# An antibody Fv against the sulfur carrier protein ThiS

The target is ThiS from a Bdellovibrionales bacterium: MRVVVNGEPREAPPHVSLLDLLRTLDMEKPYIAVCVNMSCVPKFQFESFELQENDEIEILVPYQGG

The starting Fv is: VH: EVQLLESGGGLVQPGGSLRLSCAASGFTLSNTAISWVRQAPGKGLEWVSAISGYGQRTYYADSVKGRFTISRDNSKNTLYLQMNSLRAEDTAVYYCAKMAIFEEDDYFWGQGTLVTVSS VL: DIQMTQSPSSLSASVGDRVTITCRASQSVYDFLNWYQQKPGKAPKLLIYAGFFLASGVPSRFSGSGSGTDFTLTISSLQPEDFATYYCQQFGPNQRTFGQGTKVEIK

Predicted structure:
């Protein structure tokens, strides 16, 4: 299954959850915002949110201290 | 340097059409979600339309749905807003805006282009 | 469309005052709300994103709070450069609806 993450096309397992995708990308962080097709998903829904073919995913991770 | 530059505004009669352009430089437009936002003289901001970064999703405010069409041309790194059946209430400065939430580029607006719909 | 209602529509305050601006969404937007500042003749500037994160370069006197349908922008000690119009903007659903704005005037 093809999805787009932060503007970059990627292959993902069919019916993968948003949470599992974030884990694969090593982006399961304490403070993240995630939007799918410009509709943002609250963190408590990540595990149950099933991704679909050609979903466009935007991930915000705040800066770690510098 | 990241820049967005709107063009194509002008004076048009009610019922007329215009096409606005938004030229991006300093980043690749094809990989980021972009919105059109308008502001009538002396009024507040109104979101008009958006296109997803990959371009397969388009969204419209109810006030323009069916009359406006957002699109992109990746070979020109340019965003468009086709405006048909224009009304006096569409008179506004139109901005394109990258409302990015990524670490490197958080937020950027163009200068705006004025559309005046008047007899 | 989700409606975003700001209150008040305008206010006047003195330098050093605490100013609060509220924003109400017609349905839950969870934490997905931004605050912008706009000065005359200028494009808007992001202040607060995702409910409470302070944007880069924004003074710490600005803070955001709230979730769901009710949100507040606070300026703890108003400065002369804070004369502007402030907008909330939701980004929960696939729209990016703005509130009608709150004009802050310095006495």
């Amino acid at each position: 299954m093809r999805v787009v993450v932060n503007g970059e096309p990627r292959e993902a397992p069919p019916h993968v959850s948003l949470l599992d995708l974030l884990r694969t990308l090593d982006m399961e962080k304490p403070y993240i915002a995630v939007c799918v097709n410009m509709s943002c998903v609250p963190k408590f829904q990540f595990e149950s949110f099933e991704l679909q073919e050609n979903d466009e995913i935007e991930i915000l991770v705040p800066y770690q201290g510098g | 340097e990241v820049q967005l530059l709107e063009s194509g505004g002008g004076l048009v009669q009610p019922g007329g059409s215009l096409r606005l352009s938004c030229a991006a430089s300093g980043f690749t437009l094809s990989n980021t979600a972009i919105s059109w936002v308008r502001q009538a003289p002396g009024k507040g901001l109104e979101w008009v339309s958006a296109i997803s970064g990959y371009g397969q999703r388009t969204y419209y405010a109810d006030s323009v749905k069916g009359r406006f069409t957002i699109s992109r041309d990746n070979s020109k790194n340019t965003l468009y807003l086709q405006m048909n059946s224009l009304r006096a209430e569409d008179t506004a400065v139109y901005y394109c805006a990258k409302m990015a939430i990524f670490e490197e580029d958080d937020y950027f607006w163009g200068q705006g282009t004025l559309v005046t719909v008047s007899s | 469309d989700i409606q975003m209602t700001q209150s008040p529509s305008s206010l006047s305050a003195s330098v050093g005052d605490r100013v609060t601006i509220t924003c109400r969404a017609s349905q839950s937007v969870y934490d997905f709300l931004n605050w912008y500042q706009q000065k005359p003749g200028k494009a808007p500037k992001l202040l607060i994103y995702a409910g409470f994160f302070l944007a880069s370069g924004v003074p710490s006197r600005f803070s955001g709070s709230g979730s769901g349908t009710d949100f507040t922008l606070t300026i703890s000690s108003l400065q002369p450069e804070d004369f502007a119009t402030y907008y909330c903007q939701q980004f929960g659903p696939n729209q990016r609806t703005f509130g009608q704005g709150t004009k802050v005037e310095i006495k």

Numbering is sequential along each chain; antibody residues carry VH or VL, and unprefixed residues belong to the target. The structures are models, so every effect on binding described here is a prediction.

The site spans strand residues around V4, C35 and L60, the loops N37–P42 and E53–E56, and helical F44. At the start, CDR-H2 lies against V4, N37 and E56, CDR-H3 reaches N6 and L60, and the light chain covers much of M38–F44.

## The CDR3 loops and the rim near P42

VH F102V + VL P93T is predicted to be advantageous. VH F102 packs against N6, whereas the smaller valine only grazes N6, I59 and L60. VL 93 skims M38 and S39 as either residue. The contacts offer no clear explanation, and neither swap can be credited alone. This variant becomes the running best.

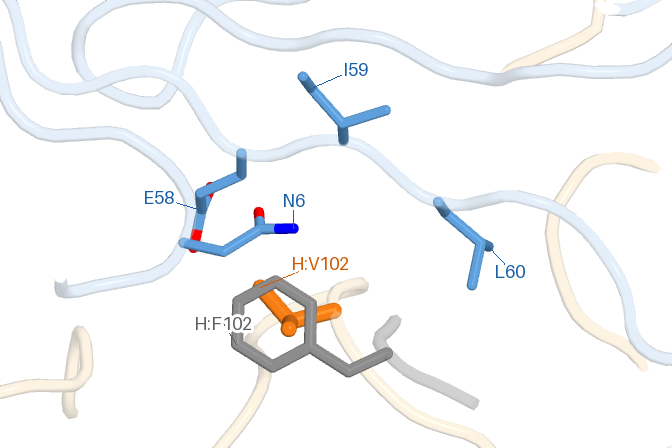
VH F102V beside target N6, E58, I59 and L60, with the old side chain gray, the new one orange and target residues blue. Throughout, dashed lines are the polar contacts of just the one model drawn; a bond that most other predictions lack is treated as absent in the text.

VH A33L + VL F32P is predicted to be neutral and is not kept. VH 33 stays on M38, while the proline at VL 32 keeps C40 and trades V41 and P42 for A33. Elsewhere, VH I101 gains contact with E58 and VH Y54 loses its backbone hydrogen bond to E56, so the changes may roughly cancel.

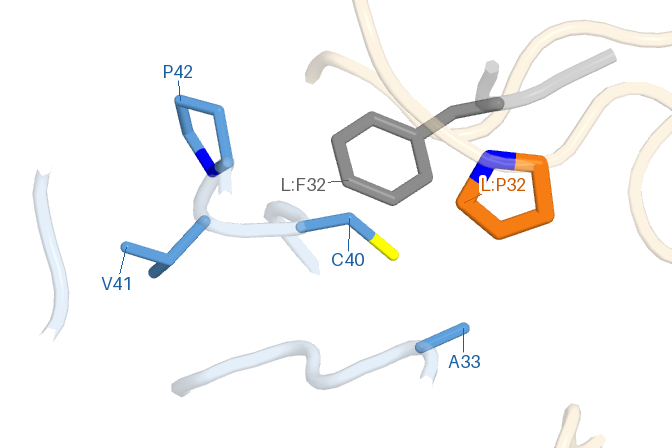
VL F32P with target A33, C40, V41 and P42.

## Around E56 and E58

VH G55V brings a predicted gain. The glycine hardly reaches E56, but the valine packs against N54 and E56 and makes a backbone hydrogen bond to E56. Filling this space probably seats CDR-H2 more firmly, even though VH A33 comes off M38. The swap joins the running best.

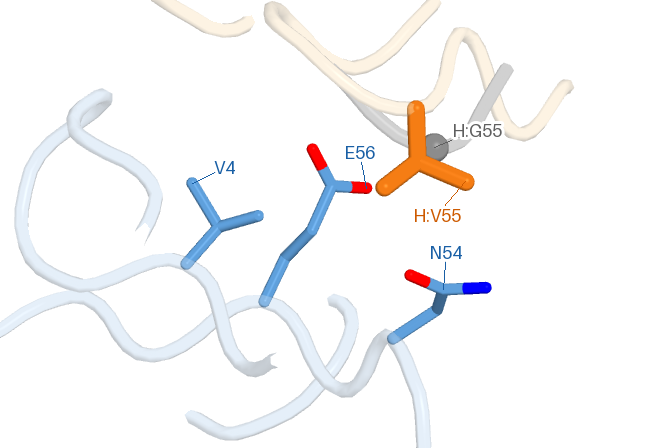
VH G55V with target V4, N54 and E56.

VH V102E + VL A55L is predicted to be tolerated, with no net gain, and is set aside. The glutamate packs on N6, as the valine now does, but brings a negative charge close to E58. Next door, VH I101 exchanges its packing on L60 for a backbone hydrogen bond with V61. VL 55 makes no consistent contact either way.

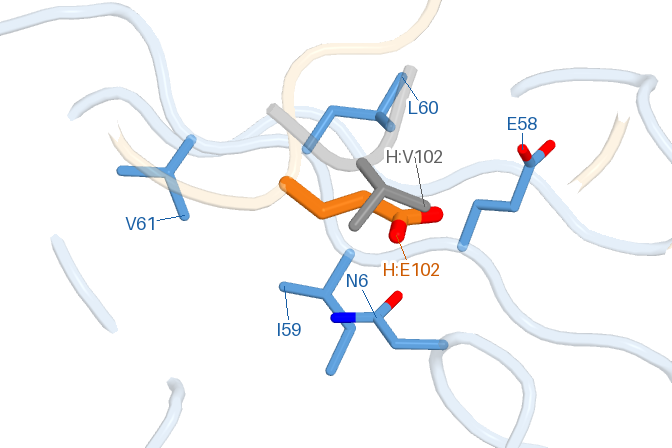
VH V102E with target N6, E58, I59, L60 and V61.

VH R57I + VL Y30L gives a large predicted loss. In the running best, VH R57 packs on and hydrogen-bonds to N37, bonds to the N54 backbone and forms a salt bridge with E56. Isoleucine can supply none of that polar chemistry and merely brushes N37. Meanwhile, leucine at VL 30 keeps P42 but loses F44, and VL F32 slips off P42. Both swaps remove contacts, so either could contribute.

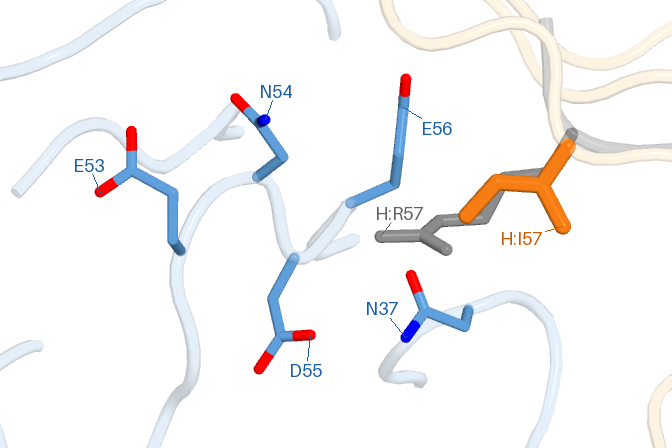
VH R57I with target N37, E53, N54, D55 and E56.

## The C35–C40 patch and neighboring CDR-H2

For VL F91Y + VL T93L, the predicted effect is strongly negative. VL F91 packs on both C35 and C40, while the tyrosine retains only C40; its hydroxyl may fit poorly on this nonpolar patch. VL 93 remains peripheral, but its neighbor VL N94 loses a backbone hydrogen bond with M38, so a disturbed CDR-L3 is another plausible cause.

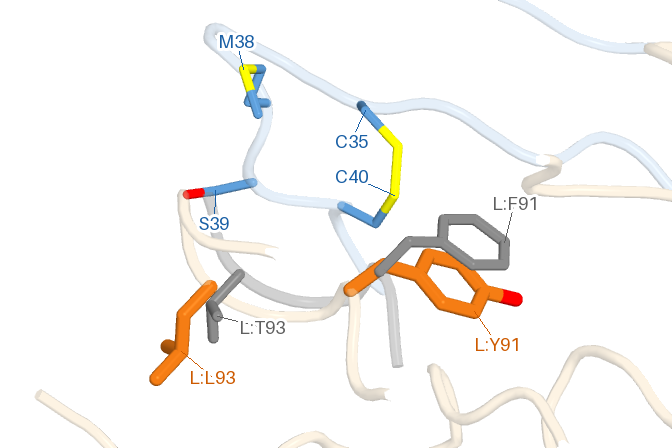
VL F91Y and VL T93L with target C35, M38, S39 and C40.

VH S52Y + VL F32P ranks far lower than the running best. The small serine hydrogen-bonds to E56; the tyrosine gives that up to pack against M38, E56 and E58. The proline keeps only C40 out of the phenylalanine's A33, C40, V41 and P42. VL F91 also loses its packing on both cysteines, though new backbone hydrogen bonds appear. Since VL F32P was tolerated earlier, suspicion falls on the bulky tyrosine, but the partner swap and background both differ.

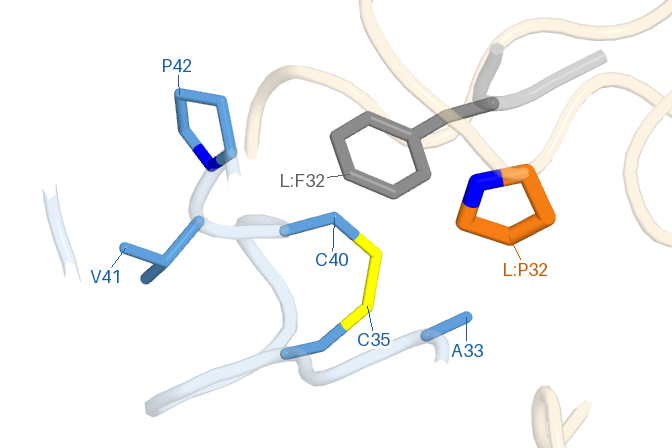
VL F32P with target A33, C35, C40, V41 and P42.

## The V4 strand and the CDR3 contacts

VH A50V + VH Y54W is predicted to be deleterious. Valine stays on M38, which VH S52 now also touches. Tryptophan keeps the tyrosine's packing on V4 and P9 and its backbone bond to E56, and adds R2. Nothing in these contacts accounts for the loss, though two larger side chains may crowd CDR-H2.

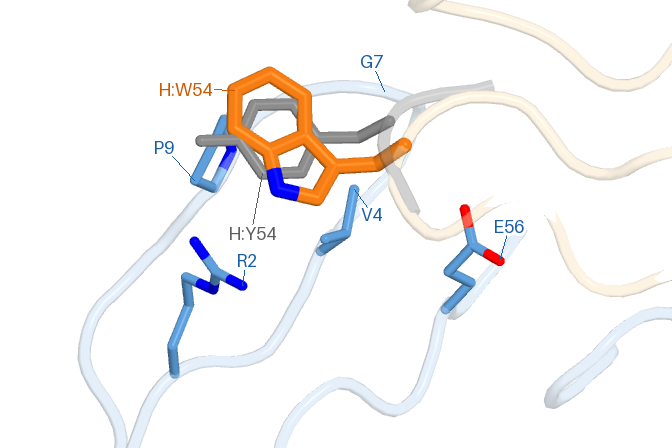
VH Y54W with target R2, V4, G7, P9 and E56.

VH I101S + VH V102S also yields a predicted loss. VH I101 lies across A33, C35, E58 and L60, a largely nonpolar strand surface that suits a branched hydrocarbon. Serine reaches only E58, and the second serine loosens the contact with N6. Lost hydrophobic packing is the likeliest explanation, although the swaps are not tested apart.

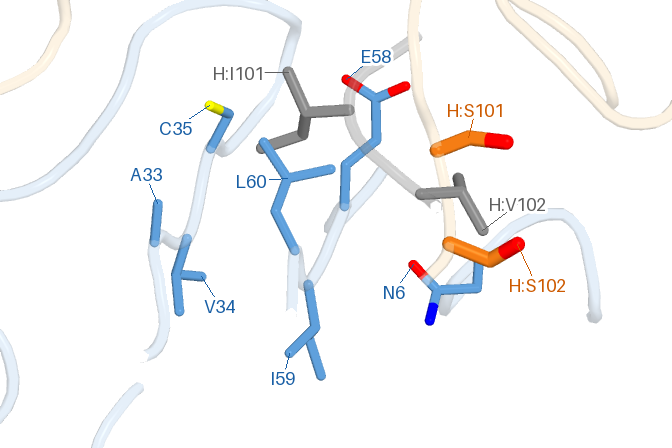
VH I101S and VH V102S with target N6, A33, V34, C35, E58, I59 and L60.

VL F32L + VL G92P is predicted to be severely damaging. Leucine holds A33 and C40 but lets go of V41 and P42. The backbone hydrogen bond from VL 92 to C40 survives. A similar retreat at VL 32 was tolerated in the VH A33L variant, so proline may be straining CDR-L3, though the contacts do not show it.

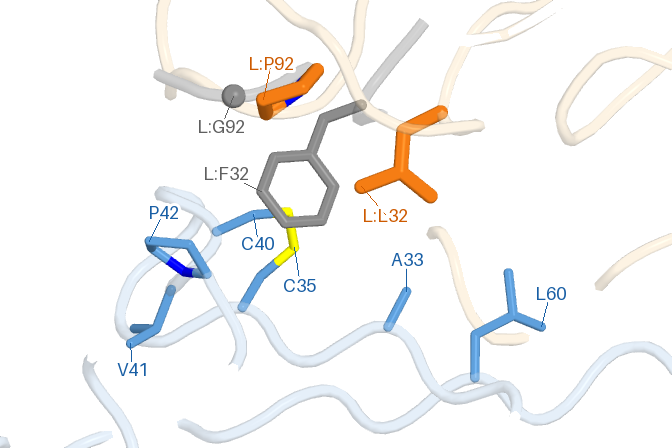
VL F32L and VL G92P with target A33, C35, C40, V41, P42 and L60.

## CDR-H2 from V4 to N37

VH N31H + VH Y54D ranks lower. VH 31 stays in glancing contact with N6 and G7. The aspartate forms a salt bridge with R2 and keeps V4 and the backbone bond to E56, but loses P9, while VL F91 comes off C35. The new ion pair may not repay the cost of placing a charge against nonpolar V4.

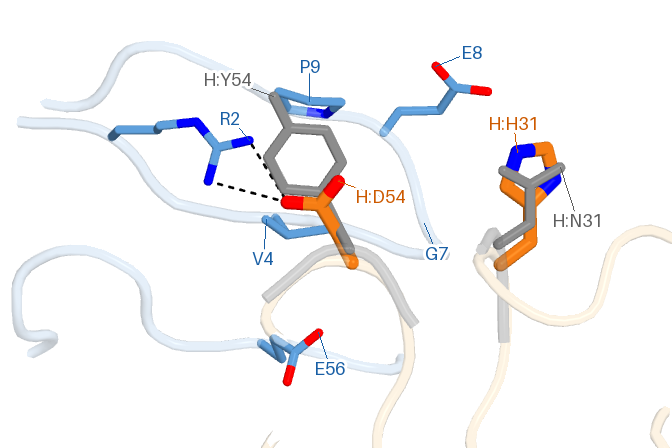
VH Y54D and VH N31H with target R2, V4, G7, E8, P9 and E56.

The predicted effect of VH G53S alone is negative. Glycine scarcely touches E56, whereas serine hydrogen-bonds to it through both backbone and side chain. The added bonds cannot explain a loss; perhaps this turn needs a backbone conformation that glycine adopts more easily.

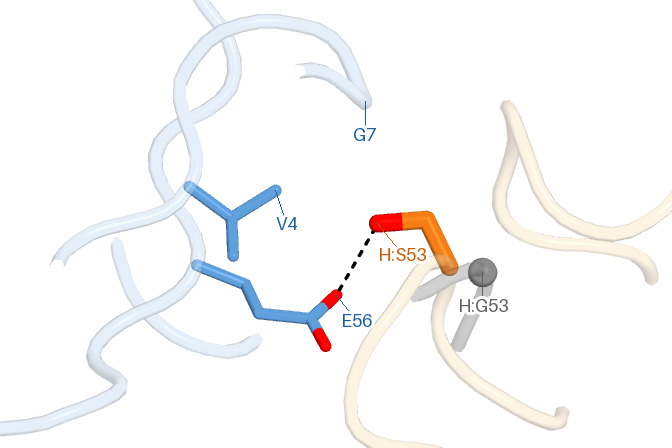
VH G53S with target V4, G7 and E56.

VH R57N produces a large predicted loss. Asparagine is polar but short and uncharged, and it only brushes N37 and E56. The salt bridge and the hydrogen bonds to N37 and N54 all disappear. This single swap shows the arginine's importance in the model and, together with the isoleucine variant, suggests that its reach and charge are what matter.

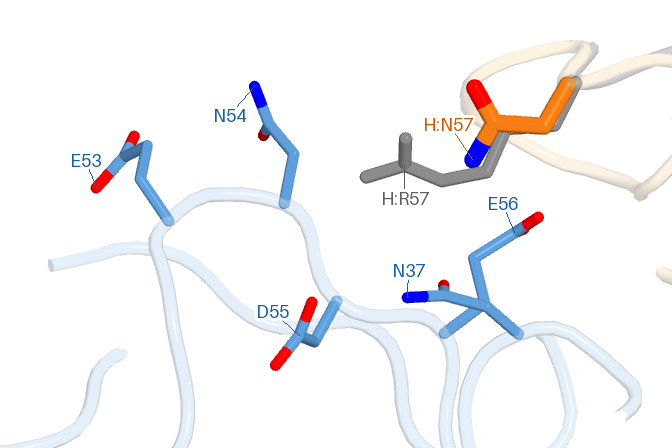
VH R57N with target N37, E53, N54, D55 and E56.

## CDR-L3 and the N-terminal strands

VH V102E + VL G92Y is predicted to be beneficial. The glutamate again packs on N6 with its charge near E58. The tyrosine preserves the backbone hydrogen bond with C40 and adds packing on that residue, which glycine did not provide. Because VH V102E was earlier part of a neutral pair, the tyrosine is the likelier source of the gain, though it is not isolated. Both swaps enter the running best.

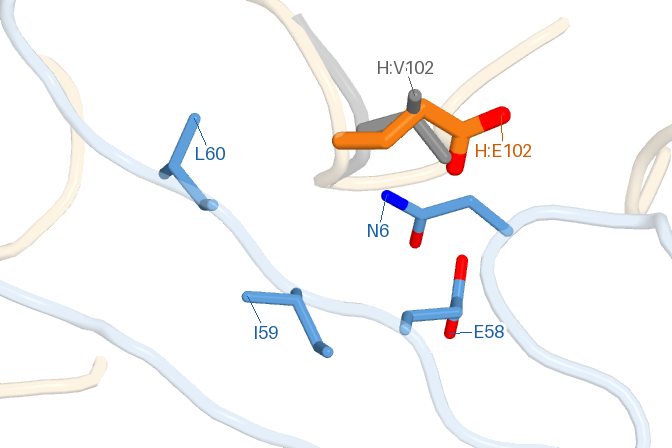
VH V102E with target N6, E58, I59 and L60.

VH Y54V ranks about level and is not adopted. The tyrosine now packs on R2, V4 and P9; valine gives up R2, keeps the other two and makes a backbone hydrogen bond to E56. Modest nonpolar cover of V4 and P9 appears sufficient, with no need for a ring.

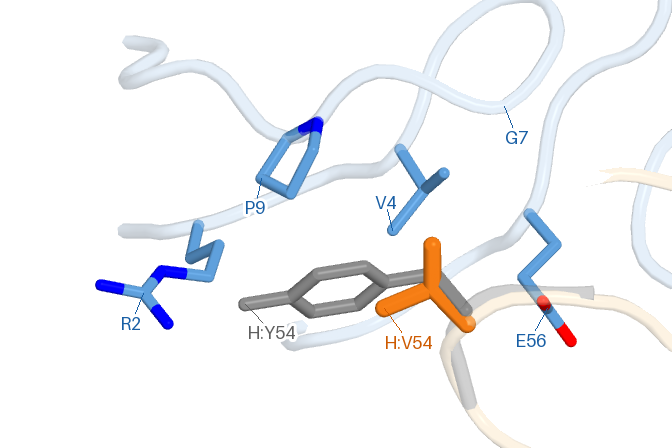
VH Y54V with target R2, V4, G7, P9 and E56.

VL G51S + VL N94P is predicted to be neutral, leaving the running best unchanged. VL 51 has no lasting target contact as either residue, although nearby VL F52 loses Y31. Proline at VL 94 lacks a backbone NH and drops the hydrogen bond with M38, but it packs on both M38 and S39, which may compensate.

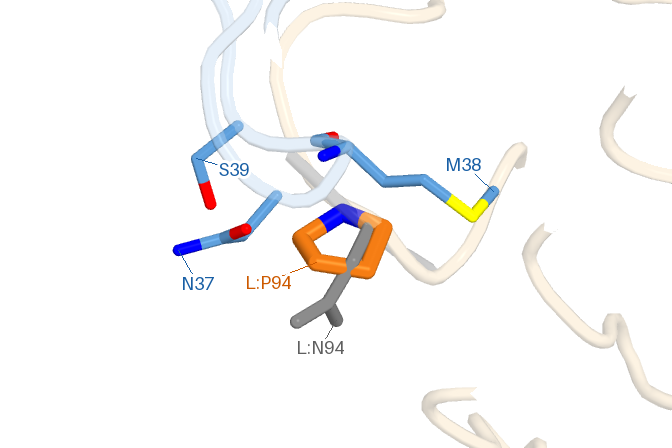
VL N94P with target N37, M38 and S39.

## The resulting complex

The best design overall carries VH G55V + VH F102E + VL G92Y + VL P93T. It ranks far higher than the start, with a confidently predicted interface.

Its sequence is: VH: EVQLLESGGGLVQPGGSLRLSCAASGFTLSNTAISWVRQAPGKGLEWVSAISGYVQRTYYADSVKGRFTISRDNSKNTLYLQMNSLRAEDTAVYYCAKMAIEEEDDYFWGQGTLVTVSS VL: DIQMTQSPSSLSASVGDRVTITCRASQSVYDFLNWYQQKPGKAPKLLIYAGFFLASGVPSRFSGSGSGTDFTLTISSLQPEDFATYYCQQFYTNQRTFGQGTKVEIK

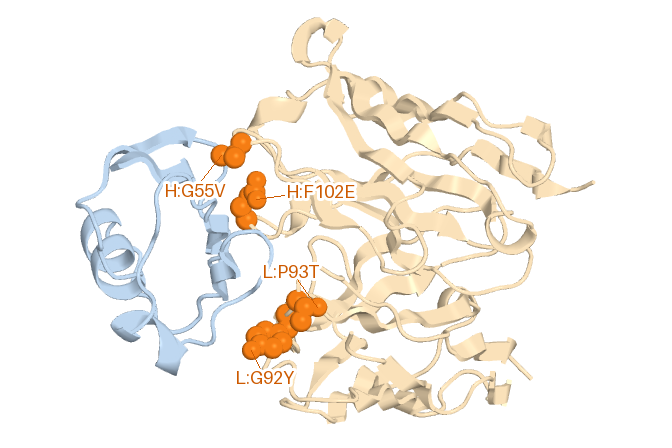
The whole final complex, with the target pale blue, the binder pale orange and side chains that differ from the start as orange spheres.

## What this ThiS surface wants

Around N37, N54 and E56, the predictions favor a long, positively charged arginine at VH 57, glycine at VH 53 and valine at VH 55, with a small hydrogen-bonding serine probably best at VH 52. VH 54 can cover V4 and P9 with either tyrosine or valine.

Across A33, C35, C40 and L60, they favor hydrophobic packing from VH I101 and VL F91, plus a tyrosine at VL 92 that keeps the backbone bond to C40. This evidence comes from paired swaps and is less certain. Aromatics at VL 30 and VL 32 cover V41–F44 in the best design, although VL 32 is not always essential. VH 102 and VL 94 allow some latitude.

The clearest changes to avoid are shortening and neutralizing VH 57 or putting serine at VH 53. Bulk at VH 52, serine at VH 101, tyrosine at VL 91 and proline at VL 92 are also suspect, as are tryptophan and aspartate at VH 54. An extra hydrogen bond or salt bridge does not by itself secure a predicted gain on this surface.